# Nanobody designs against a PqqD family peptide modification chaperone

The target was a PqqD family peptide modification chaperone from Metabacillus.

Target sequence: MINKKPVLDYLINIKKAGKDTYLIRGRESWVLNDVAEEVCMLATGKNTVGEMSKLISTKFNEKENVVQDDIKDLLLYFERENIIKF

Starting nanobody, numbered sequentially along the chain: QVQLVESGGGLVQTGGSLRLSCAASGRTRSIFGVGWFRQAPGKEREFVSSIRIESGRTFYANSVKGRFTISRDNAKNTVYLQMNSLKAEDTAVYYCAAKVLGIGPPESAEEYDYWGQGTQVTVSS

Folding the sequences together gives this model.
């Protein structure tokens, strides 16, 4: 996974409502926190999972290996829901 | 918009076992992880265990490692905490909590967005 470059499904719209961020695709919606939103913003096909992990660890002042494990878990969920493709 | 209901608490003797359940309802598709926390009288709430719903990764506080097992039944939207070899020190109100999609330490209560009402576990001699 570490060298794959995930791409957010182009049918997904990202919308903020108060403190929450939503992914919306037709009648489907998902609630994200700020870190998961950042994963979606970096899922452009230009960043490997490793590169995302470094960028997010720096932005949120977290250890890179902890961030990488959490990003992998999140991306497994996103792939199951067809929110991203590798 | 997620509701969590704990069950399975009660009175048990030292060395005994209990299984707690955390049933989720509402917008459960957004749940990234479920954690168990506990609070004894006069103490701060402490982390017990958590599980990532999709990957199945588990986390345990050192005080419960080897005695407690967290598991999930995604078809029922329910997370279980099997508590074996119970000690008096395990006496507390146990809360389940749900984390929406995001990144952060599994042991930090601030990472959890929805909380249940709690279930009492009492371990007696």
């Amino acid at each position: 996974m570490i060298n794959k470059k995930p791409v957010l499904d182009y049918l997904i719209n990202i919308k903020k409502a108060g403190k929450d961020t939503y992914l919306i695709r037709g009648r489907e919606s998902w609630v994200l926190n700020d870190v998961a939103e950042e994963v979606c913003m970096l899922a452009t096909g230009k960043n490997t999972v490793g590169e995302m992990s470094k960028l997010i660890s720096t932005k949120f002042n977290e250890k890179e290996n902890v961030v990488q494990d959490d990003i992998k878990d999140l991306l497994l969920y996103f792939e199951r829901e067809n929110i991203i493709k590798f | 918009q997620v509701q969590l209901v704990e069950s399975g608490g009660g009175l048990v003797q030292t060395g005994g076992s209990l299984r707690l359940s955390c049933a989720a309802s509402g917008r459960t598709r957004s749940i990234f992880g479920v954690g168990w926390f506990r609070q004894a009288p006069g103490k701060e709430r402490e982390f017990v265990s958590s599980i990532r719903i999709e990957s199945g990764r588990t986390f345990y506080a050192n005080s419960v490692k080897g005695r407690f097992t967290i598991s999930r039944d995604n078809a029922k939207n329910t997370v279980y905490l099997q508590m074996n070899s119970l000690k008096a020190e395990d006496t507390a109100v146990y809360y389940c909590a749900a984390k929406v999609l995001g990144i952060g330490p599994p042991e930090s209560a601030e990472e959890y967005d929805y909380w249940g009402q709690g279930t009492q576990v009492t371990v007696s001699s």

All structures and effects on binding described here were computational predictions, not measurements.

## Design 1: L101S

The L101S swap was predicted to make little difference to binding. It replaced a hydrophobic side chain in the binder's CDR3 with a small polar one. Neither this design nor the starting nanobody could be placed reliably on the target, so no contacts could be compared. The starting sequence remained the reference, the design on which each new swap was made and against which it was judged.

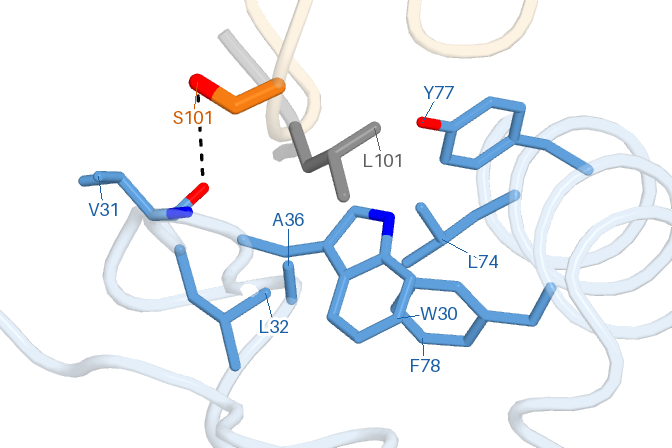
L101S near target Trp30, Leu32 and Tyr77, with the old side chain in gray, the new one in orange and target residues in blue. Here and below, any dashes link polar atoms that lie close in one sampled model; the text counts only contacts that most of the models share.

## Design 2: R29Y and S30F

The variant carrying R29Y and S30F had weaker predicted binding than the reference. Two aromatic rings replaced a charged and a small polar side chain in CDR1. The binder's position remained uncertain, leaving no contacts to explain the decline, and both swaps were dropped.

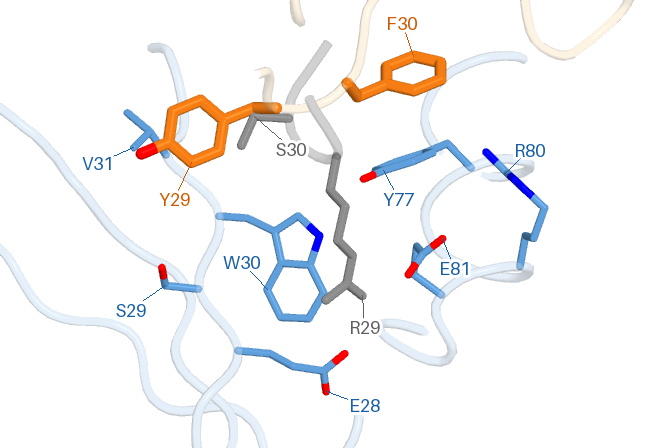
R29Y and S30F with target Trp30, Tyr77, Arg80 and Glu81.

## Design 3: F32M and L101S

Predicted affinity for the F32M and L101S variant went down, again without a dependable binding geometry. Since L101S alone had been about neutral, the likelier cause was the exchange of the CDR1 aromatic ring for a flexible methionine. The pair was not kept.

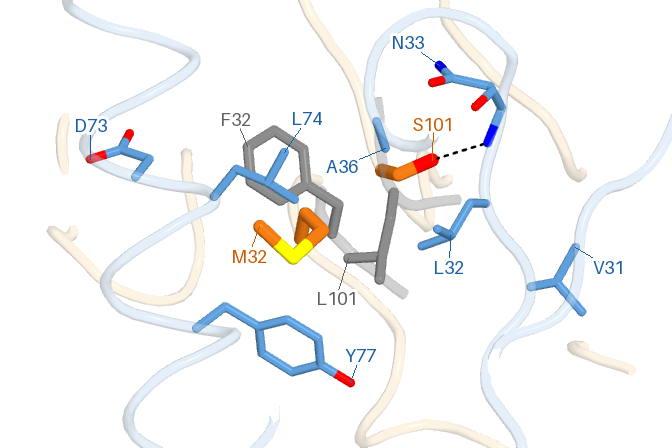
F32M and L101S with target Leu32, Asp73, Leu74 and Tyr77.

## Design 4: L101T and I103Y

Following L101T and I103Y, the modelled complex was less stable. These CDR3 swaps introduced a small, polar, branched side chain and a large aromatic one. With no settled placement, their effects could not be separated, and the reference stood.

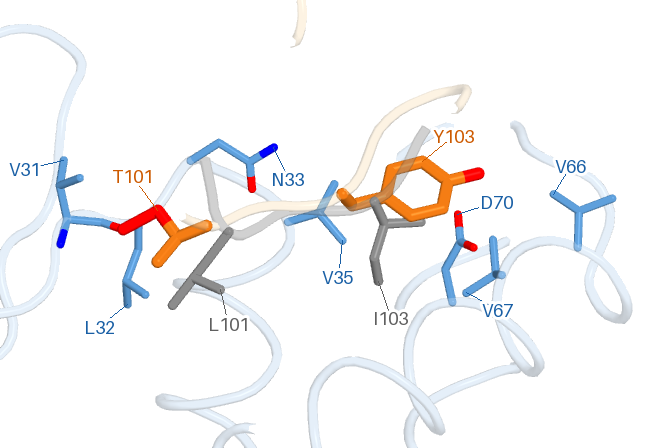
L101T and I103Y with target Leu32, Asn33, Val35 and Asp70.

## Design 5: R27I and G102S

Together, R27I and G102S were essentially neutral for predicted binding. Contacts could be described in this design: Ser102 in CDR3 rested against Asn33 in a target loop, while Ile27 in CDR1 made no lasting contact. The serine's contact brought no evident advantage, and neither swap was carried forward.

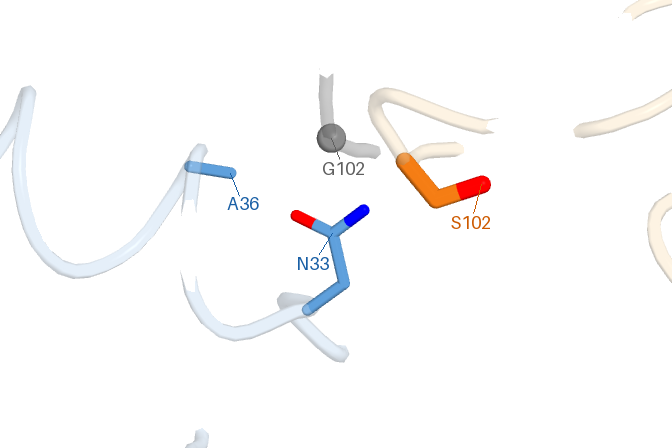
G102S beside target Asn33 and Ala36.

## Design 6: F32I

With F32I alone, computed binding was weaker than that of the reference. The pose was unresolved before and after. Isoleucine, like methionine in design 3, preserved hydrophobic character in CDR1, so the two results suggested that the size or flat shape of the ring mattered. The binder kept Phe32.

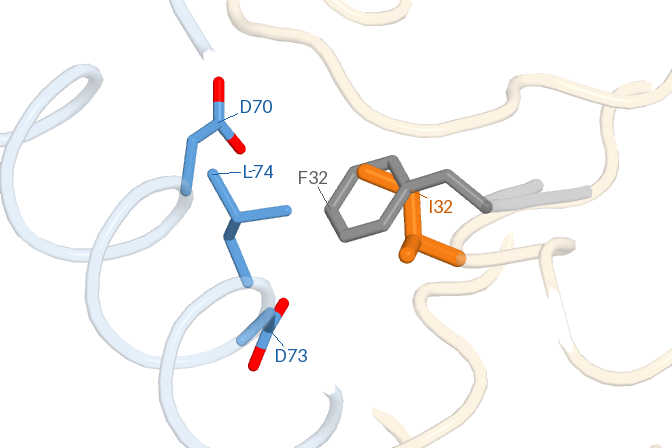
F32I near target Asp70, Asp73 and Leu74.

## Design 7: R57H and L101S

Predicted affinity fell for the variant combining R57H and L101S. No trustworthy contacts were available. Given the neutral result for L101S alone, the decline pointed to CDR2, where a long, positively charged arginine had become a shorter, mostly uncharged histidine. Both swaps were discarded.

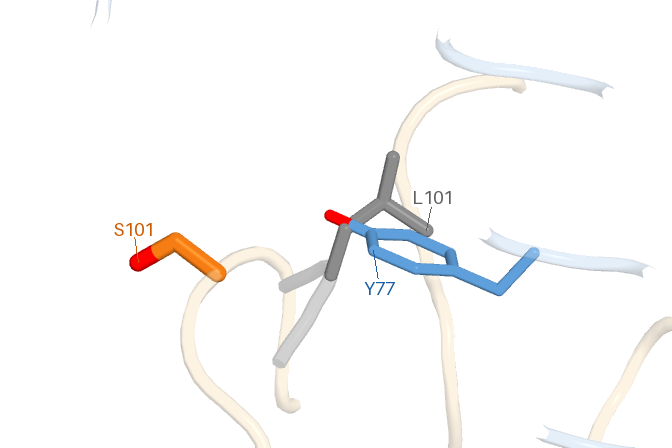
L101S near target Tyr77, with the old binder laid onto the new pose.

## Design 8: R52E and S55N

After R52E and S55N, the complex was predicted to be less stable. The first swap reversed a charge in CDR2, and the second slightly enlarged a polar side chain. The binder still lacked a well-defined position, so the cause was unclear and the reference was unchanged.

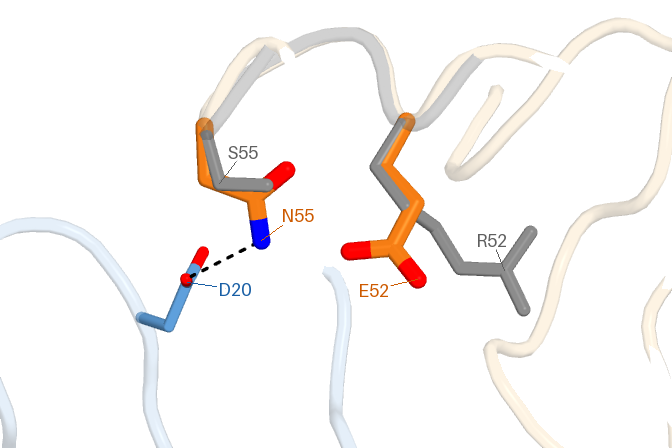
R52E and S55N with target Asp20, with the old binder laid onto the new pose.

## Design 9: R29P

R29P was a gain for predicted binding. The binder now adopted a pose whose contacts could be described, although Pro29 itself formed no persistent contact with the target. Proline restricts the backbone and may have favored a useful CDR1 shape, but the contacts did not explain the gain. This design became the reference.

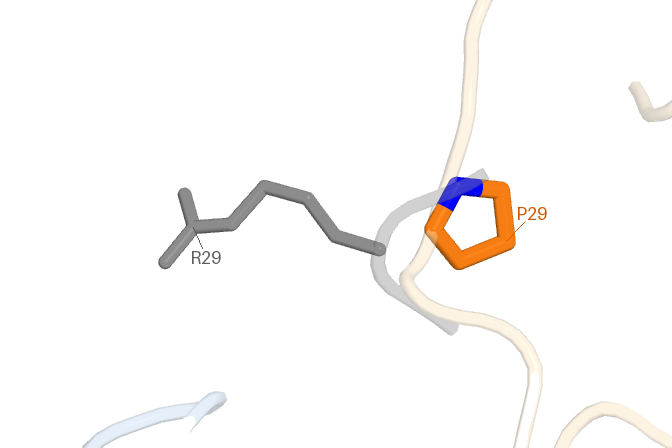
R29P with the old binder laid onto the new pose and no target residue close enough to be drawn.

## Design 10: I103P and D113Q

The variant with I103P and D113Q had far stronger predicted binding than the reference. In CDR3, Ile103 had lain against target Asp70 and Leu74 and made a backbone hydrogen bond to Asn33. Pro103 kept that bond and the Asp70 contact but touched Val35 instead of Leu74. Binder residue 113 had no sustained contact in either form.

Elsewhere, binder Phe32 settled against target Asp70 and Leu74, and binder Glu54 against Tyr77, while binder Ser30 lost its hydrogen bonds to Tyr77 and Glu81. A compact proline may have stiffened CDR3 and left room for Phe32, though a contribution from the charge removed by D113Q could not be excluded. Both swaps entered the reference.

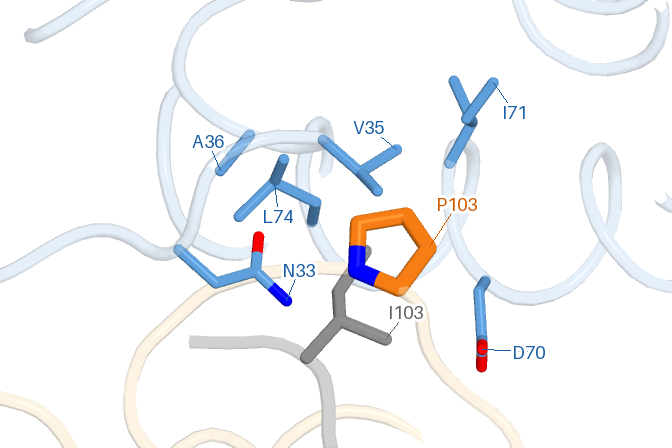
I103P among target Asn33, Val35, Asp70 and Leu74.

## Design 11: E54M and S55R

Predicted affinity went up with the CDR2 swaps E54M and S55R. Glu54 had touched target Leu76 and Tyr77 and formed a salt bridge with Arg80. Met54 gave up the bridge but lay along Asp73, Leu76, Tyr77 and Arg80 on the target helix. Ser55 had only hydrogen-bonded to target Asp73, whereas Arg55 formed a salt bridge with it, pressed against it and Leu76, and hydrogen-bonded to the Asp69 backbone.

The pair appeared to suit this helix, placing a nonpolar chain over its hydrophobic stretch and a positive charge by its acidic one. Neither swap was tested alone, and both were carried into the new reference.

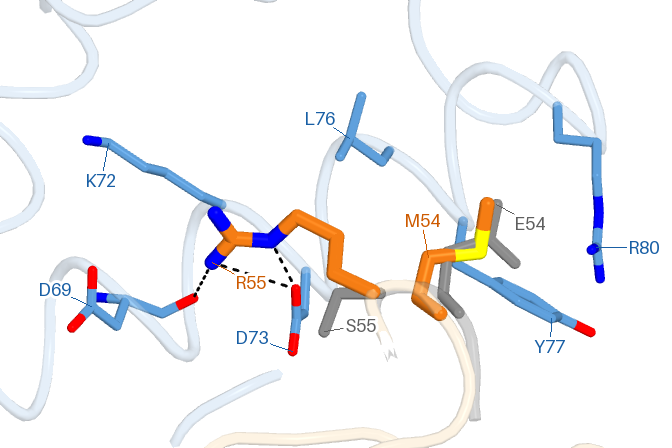
E54M and S55R beside target Asp69, Asp73, Leu76, Tyr77 and Arg80.

## Design 12: P103Y

Following P103Y, the modelled complex was far less stable. In the reference, Pro103 sat against target Val35, Ala36 and Asp70. Tyr103 retained the backbone bond to Asn33, left Ala36, and reached target Val66, Val67 and Glu62, hydrogen-bonding to the last.

However, the hydrogen bonds from binder Leu101 to target Val31, Gly104 to Asp70 and Arg57 to Asp69 all disappeared. Each involved backbone atoms, suggesting that the large ring gained its contacts by displacing the loop. Pro103 was retained.

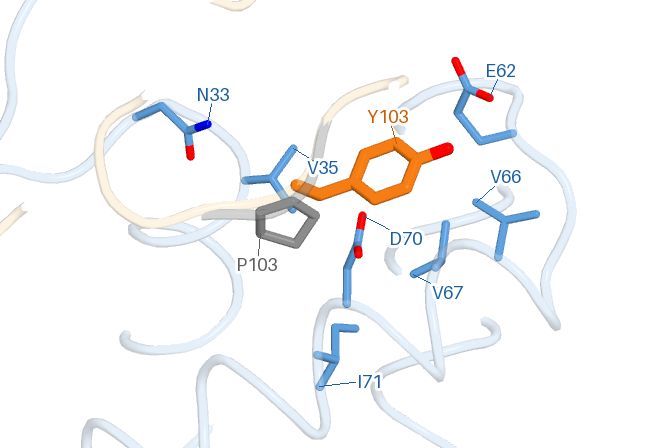
P103Y with target Asn33, Val35, Glu62, Val66, Val67 and Asp70.

## Design 13: R52Y and L101H

R52Y with L101H was a large loss for predicted binding, and the binder could no longer be placed reliably. In the reference, Arg52 formed a salt bridge with target Asp70. Leu101 nestled against target Trp30, Leu32 and Tyr77, its backbone hydrogen-bonded to those of Val31 and Asn33. Removing the charge or putting a polar ring in this hydrophobic site could each have been responsible. Neither swap was kept.

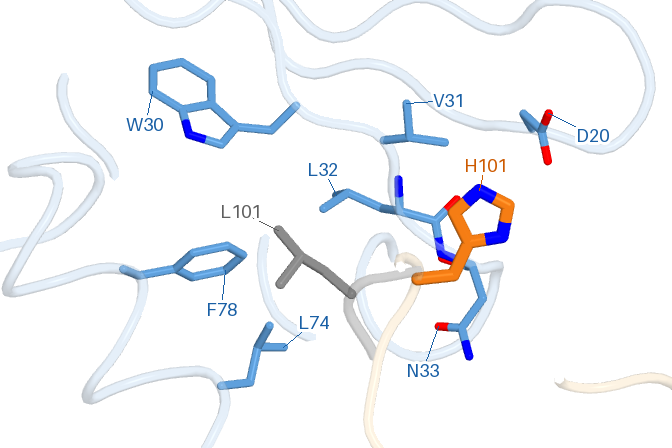
L101H near target Trp30, Val31, Leu32 and Asn33, with the variant laid onto the earlier design's pose.

## Design 14: L101V

For L101V, computed binding was far weaker than that of the reference. Val101 still touched target Trp30, Leu32 and Tyr77 and added Val31, but the backbone pairing with Val31 and Asn33 was gone. Binder Phe32 shifted from target Asp70 toward Tyr77, and Met54 and Arg55 lost their close fit against Asp73.

New salt bridges, from binder Arg52 to Asp73 and Arg55 to Asp69, did not compensate. The shorter side chain probably could not fill the site while holding the backbone beside the target strand. Leu101 stayed.

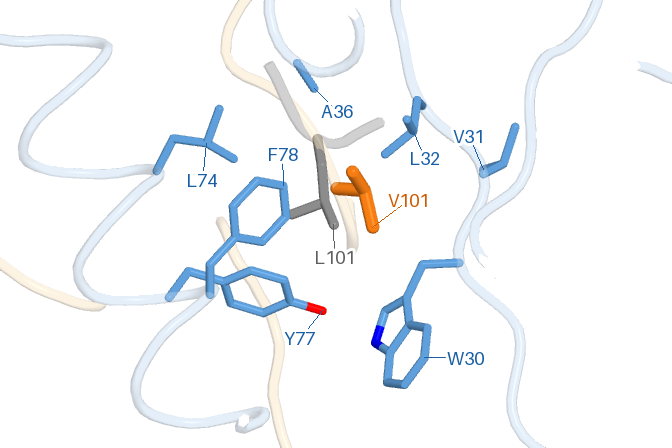
L101V among target Trp30, Val31, Leu32 and Tyr77.

## Design 15: L101M

Predicted affinity dropped sharply for the L101M variant. Met101 lay along target Val31, Leu32 and Asn33 and kept the backbone bond with Asn33, but lost the Val31 bond and the aromatic contacts with Trp30 and Tyr77. Binder Phe32, Met54 and Pro103 came away from target Asp70, Asp73 and Ala36, respectively.

Binder Gly102 gained a hydrogen bond to Asn33 and Arg55 a salt bridge with Asp69, to no net benefit. An unbranched chain of similar size apparently could not reproduce leucine's fit, and the swap was dropped.

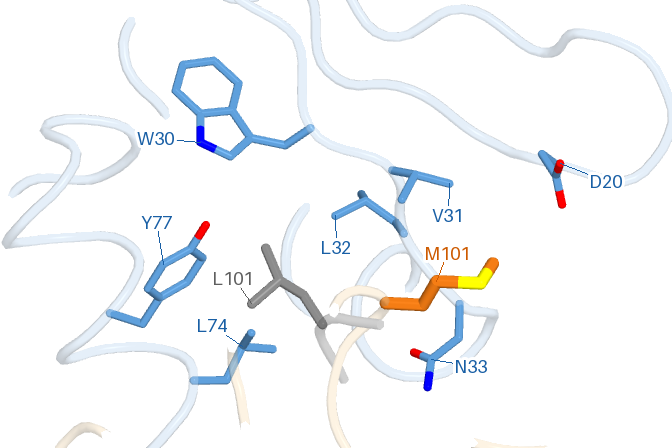
L101M with target Trp30, Val31, Leu32, Asn33 and Tyr77.

## Design 16: S30A and L101I

After S30A and L101I, the complex was predicted to be much less stable. Binder Ser30 had rested on target Tyr77, which Ala30 only grazed. Ile101 kept leucine's side-chain partners and added target Val31 and Phe78, yet lost the backbone pairing. Binder Phe32 left target Asp70, Met54 left Asp73, and Arg57 lost its bond to the Asp69 backbone.

The resemblance to L101V suggested that branching next to the backbone fitted poorly here, although S30A may have contributed. The reference was unchanged.

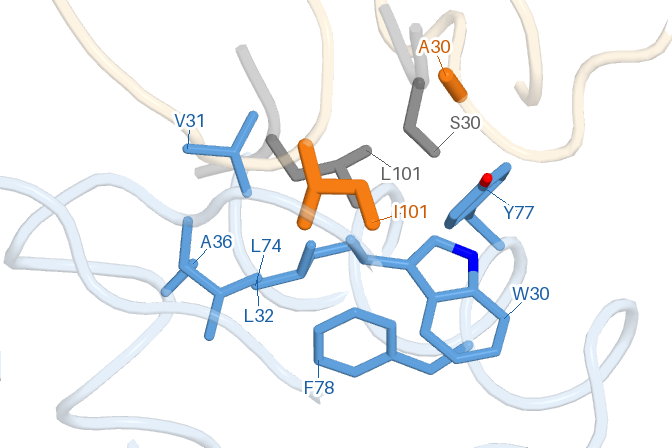
S30A and L101I with target Trp30, Leu32, Tyr77 and Phe78.

## Design 17: L101F and G102L

L101F and G102L together were a major loss for predicted binding, leaving no dependable pose. Binder Gly102 had only brushed target Asn33, Ala36 and Leu74, but may have had little room for a side chain. Enlarging both it and the well-fitted Leu101 plausibly crowded CDR3 off the target. The effects were not separable, and both swaps were discarded.

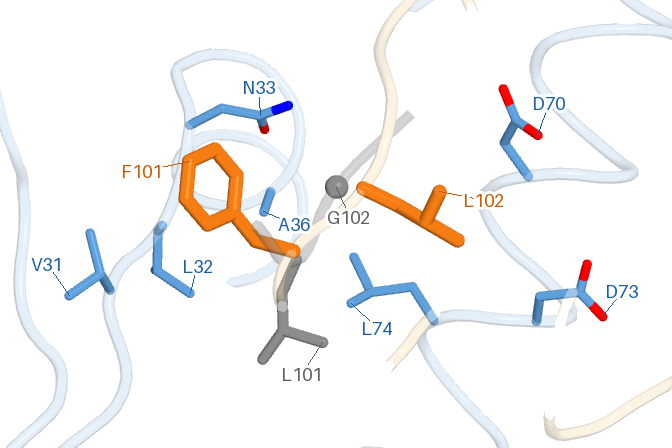
L101F and G102L with target Leu32, Asn33, Ala36 and Leu74.

## Design 18: F32D

The F32D variant had much weaker predicted binding than the reference. Binder Phe32 had covered target Asp70, Asp73 and Leu74, whereas Asp32 held no lasting contact, and binder Arg57 lost its bond to the Asp69 backbone. The swap removed the ring and brought a negative charge toward an acidic surface. The earlier declines with methionine and isoleucine suggested that losing the ring mattered in itself, and Phe32 was kept.

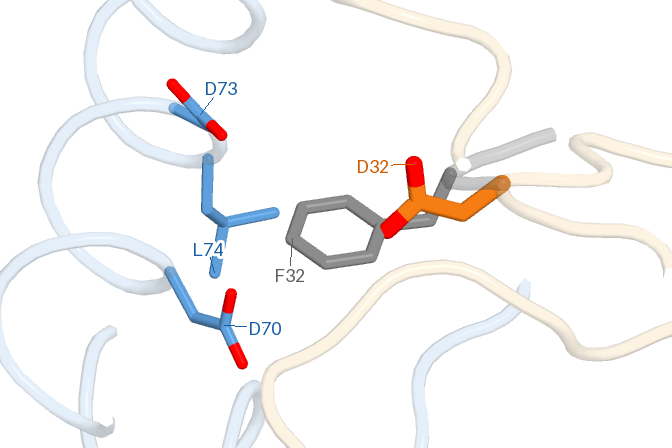
F32D near target Asp70, Asp73 and Leu74.

## Design 19: R57S

Predicted affinity fell steeply with R57S, and the binder's placement became uncertain. Arg57 in CDR2 had lain against target Asp69 and Asp70, hydrogen-bonded to the Asp69 backbone, and formed salt bridges with Asp70 and Asp73. Serine had neither the reach nor the charge for this role, an explanation that also fitted the histidine in design 7. The swap was not adopted.

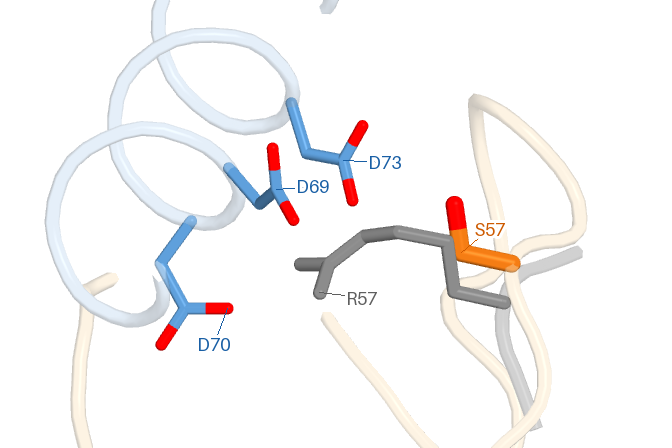
R57S beside target Asp69, Asp70 and Asp73.

## The final design

Design 11 was the best overall, combining R29P, E54M, S55R, I103P and D113Q. Its predicted binding was far stronger than that of the starting nanobody, and its interface was modelled with confidence.

Final sequence: QVQLVESGGGLVQTGGSLRLSCAASGRTPSIFGVGWFRQAPGKEREFVSSIRIMRGRTFYANSVKGRFTISRDNAKNTVYLQMNSLKAEDTAVYYCAAKVLGPGPPESAEEYQYWGQGTQVTVSS

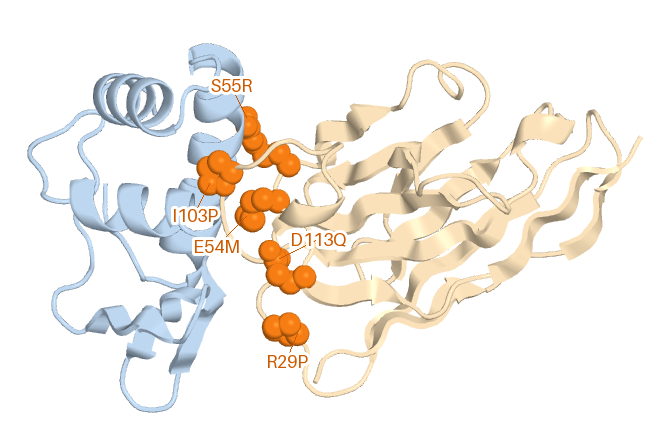
The whole final complex, with the target in pale blue, the binder in pale orange and side chains that differ from the start as orange spheres.

## What the predictions favored

Against the target helix, the predictions favored long, positive side chains: binder Arg52, Arg55 and Arg57 engaged Asp69, Asp70 and Asp73, with Arg57 the best supported. Binder Phe32 supplied an aromatic ring over Leu74 and the neighboring aspartates, while Met54 covered Leu76 and Tyr77, with Ser30 also touching Tyr77.

At the target strand, they favored leucine at binder position 101, which fitted against Trp30, Leu32 and Tyr77 while pairing its backbone with Val31 and Asn33. Binder Val100 lay alongside, followed in the loop by a small Gly102, a compact Pro103 against target Val35 and Ala36, and Gly104 bonded to Asp70. Binder Pro29 appeared to help indirectly.

The predictions argued against removing the ring at binder position 32, shortening or neutralizing Arg57, and adding bulk at positions 102 and 103. Once the interface had formed, even conservative replacements of Leu101 fared badly, and extra side-chain contacts did not make up for lost backbone hydrogen bonds.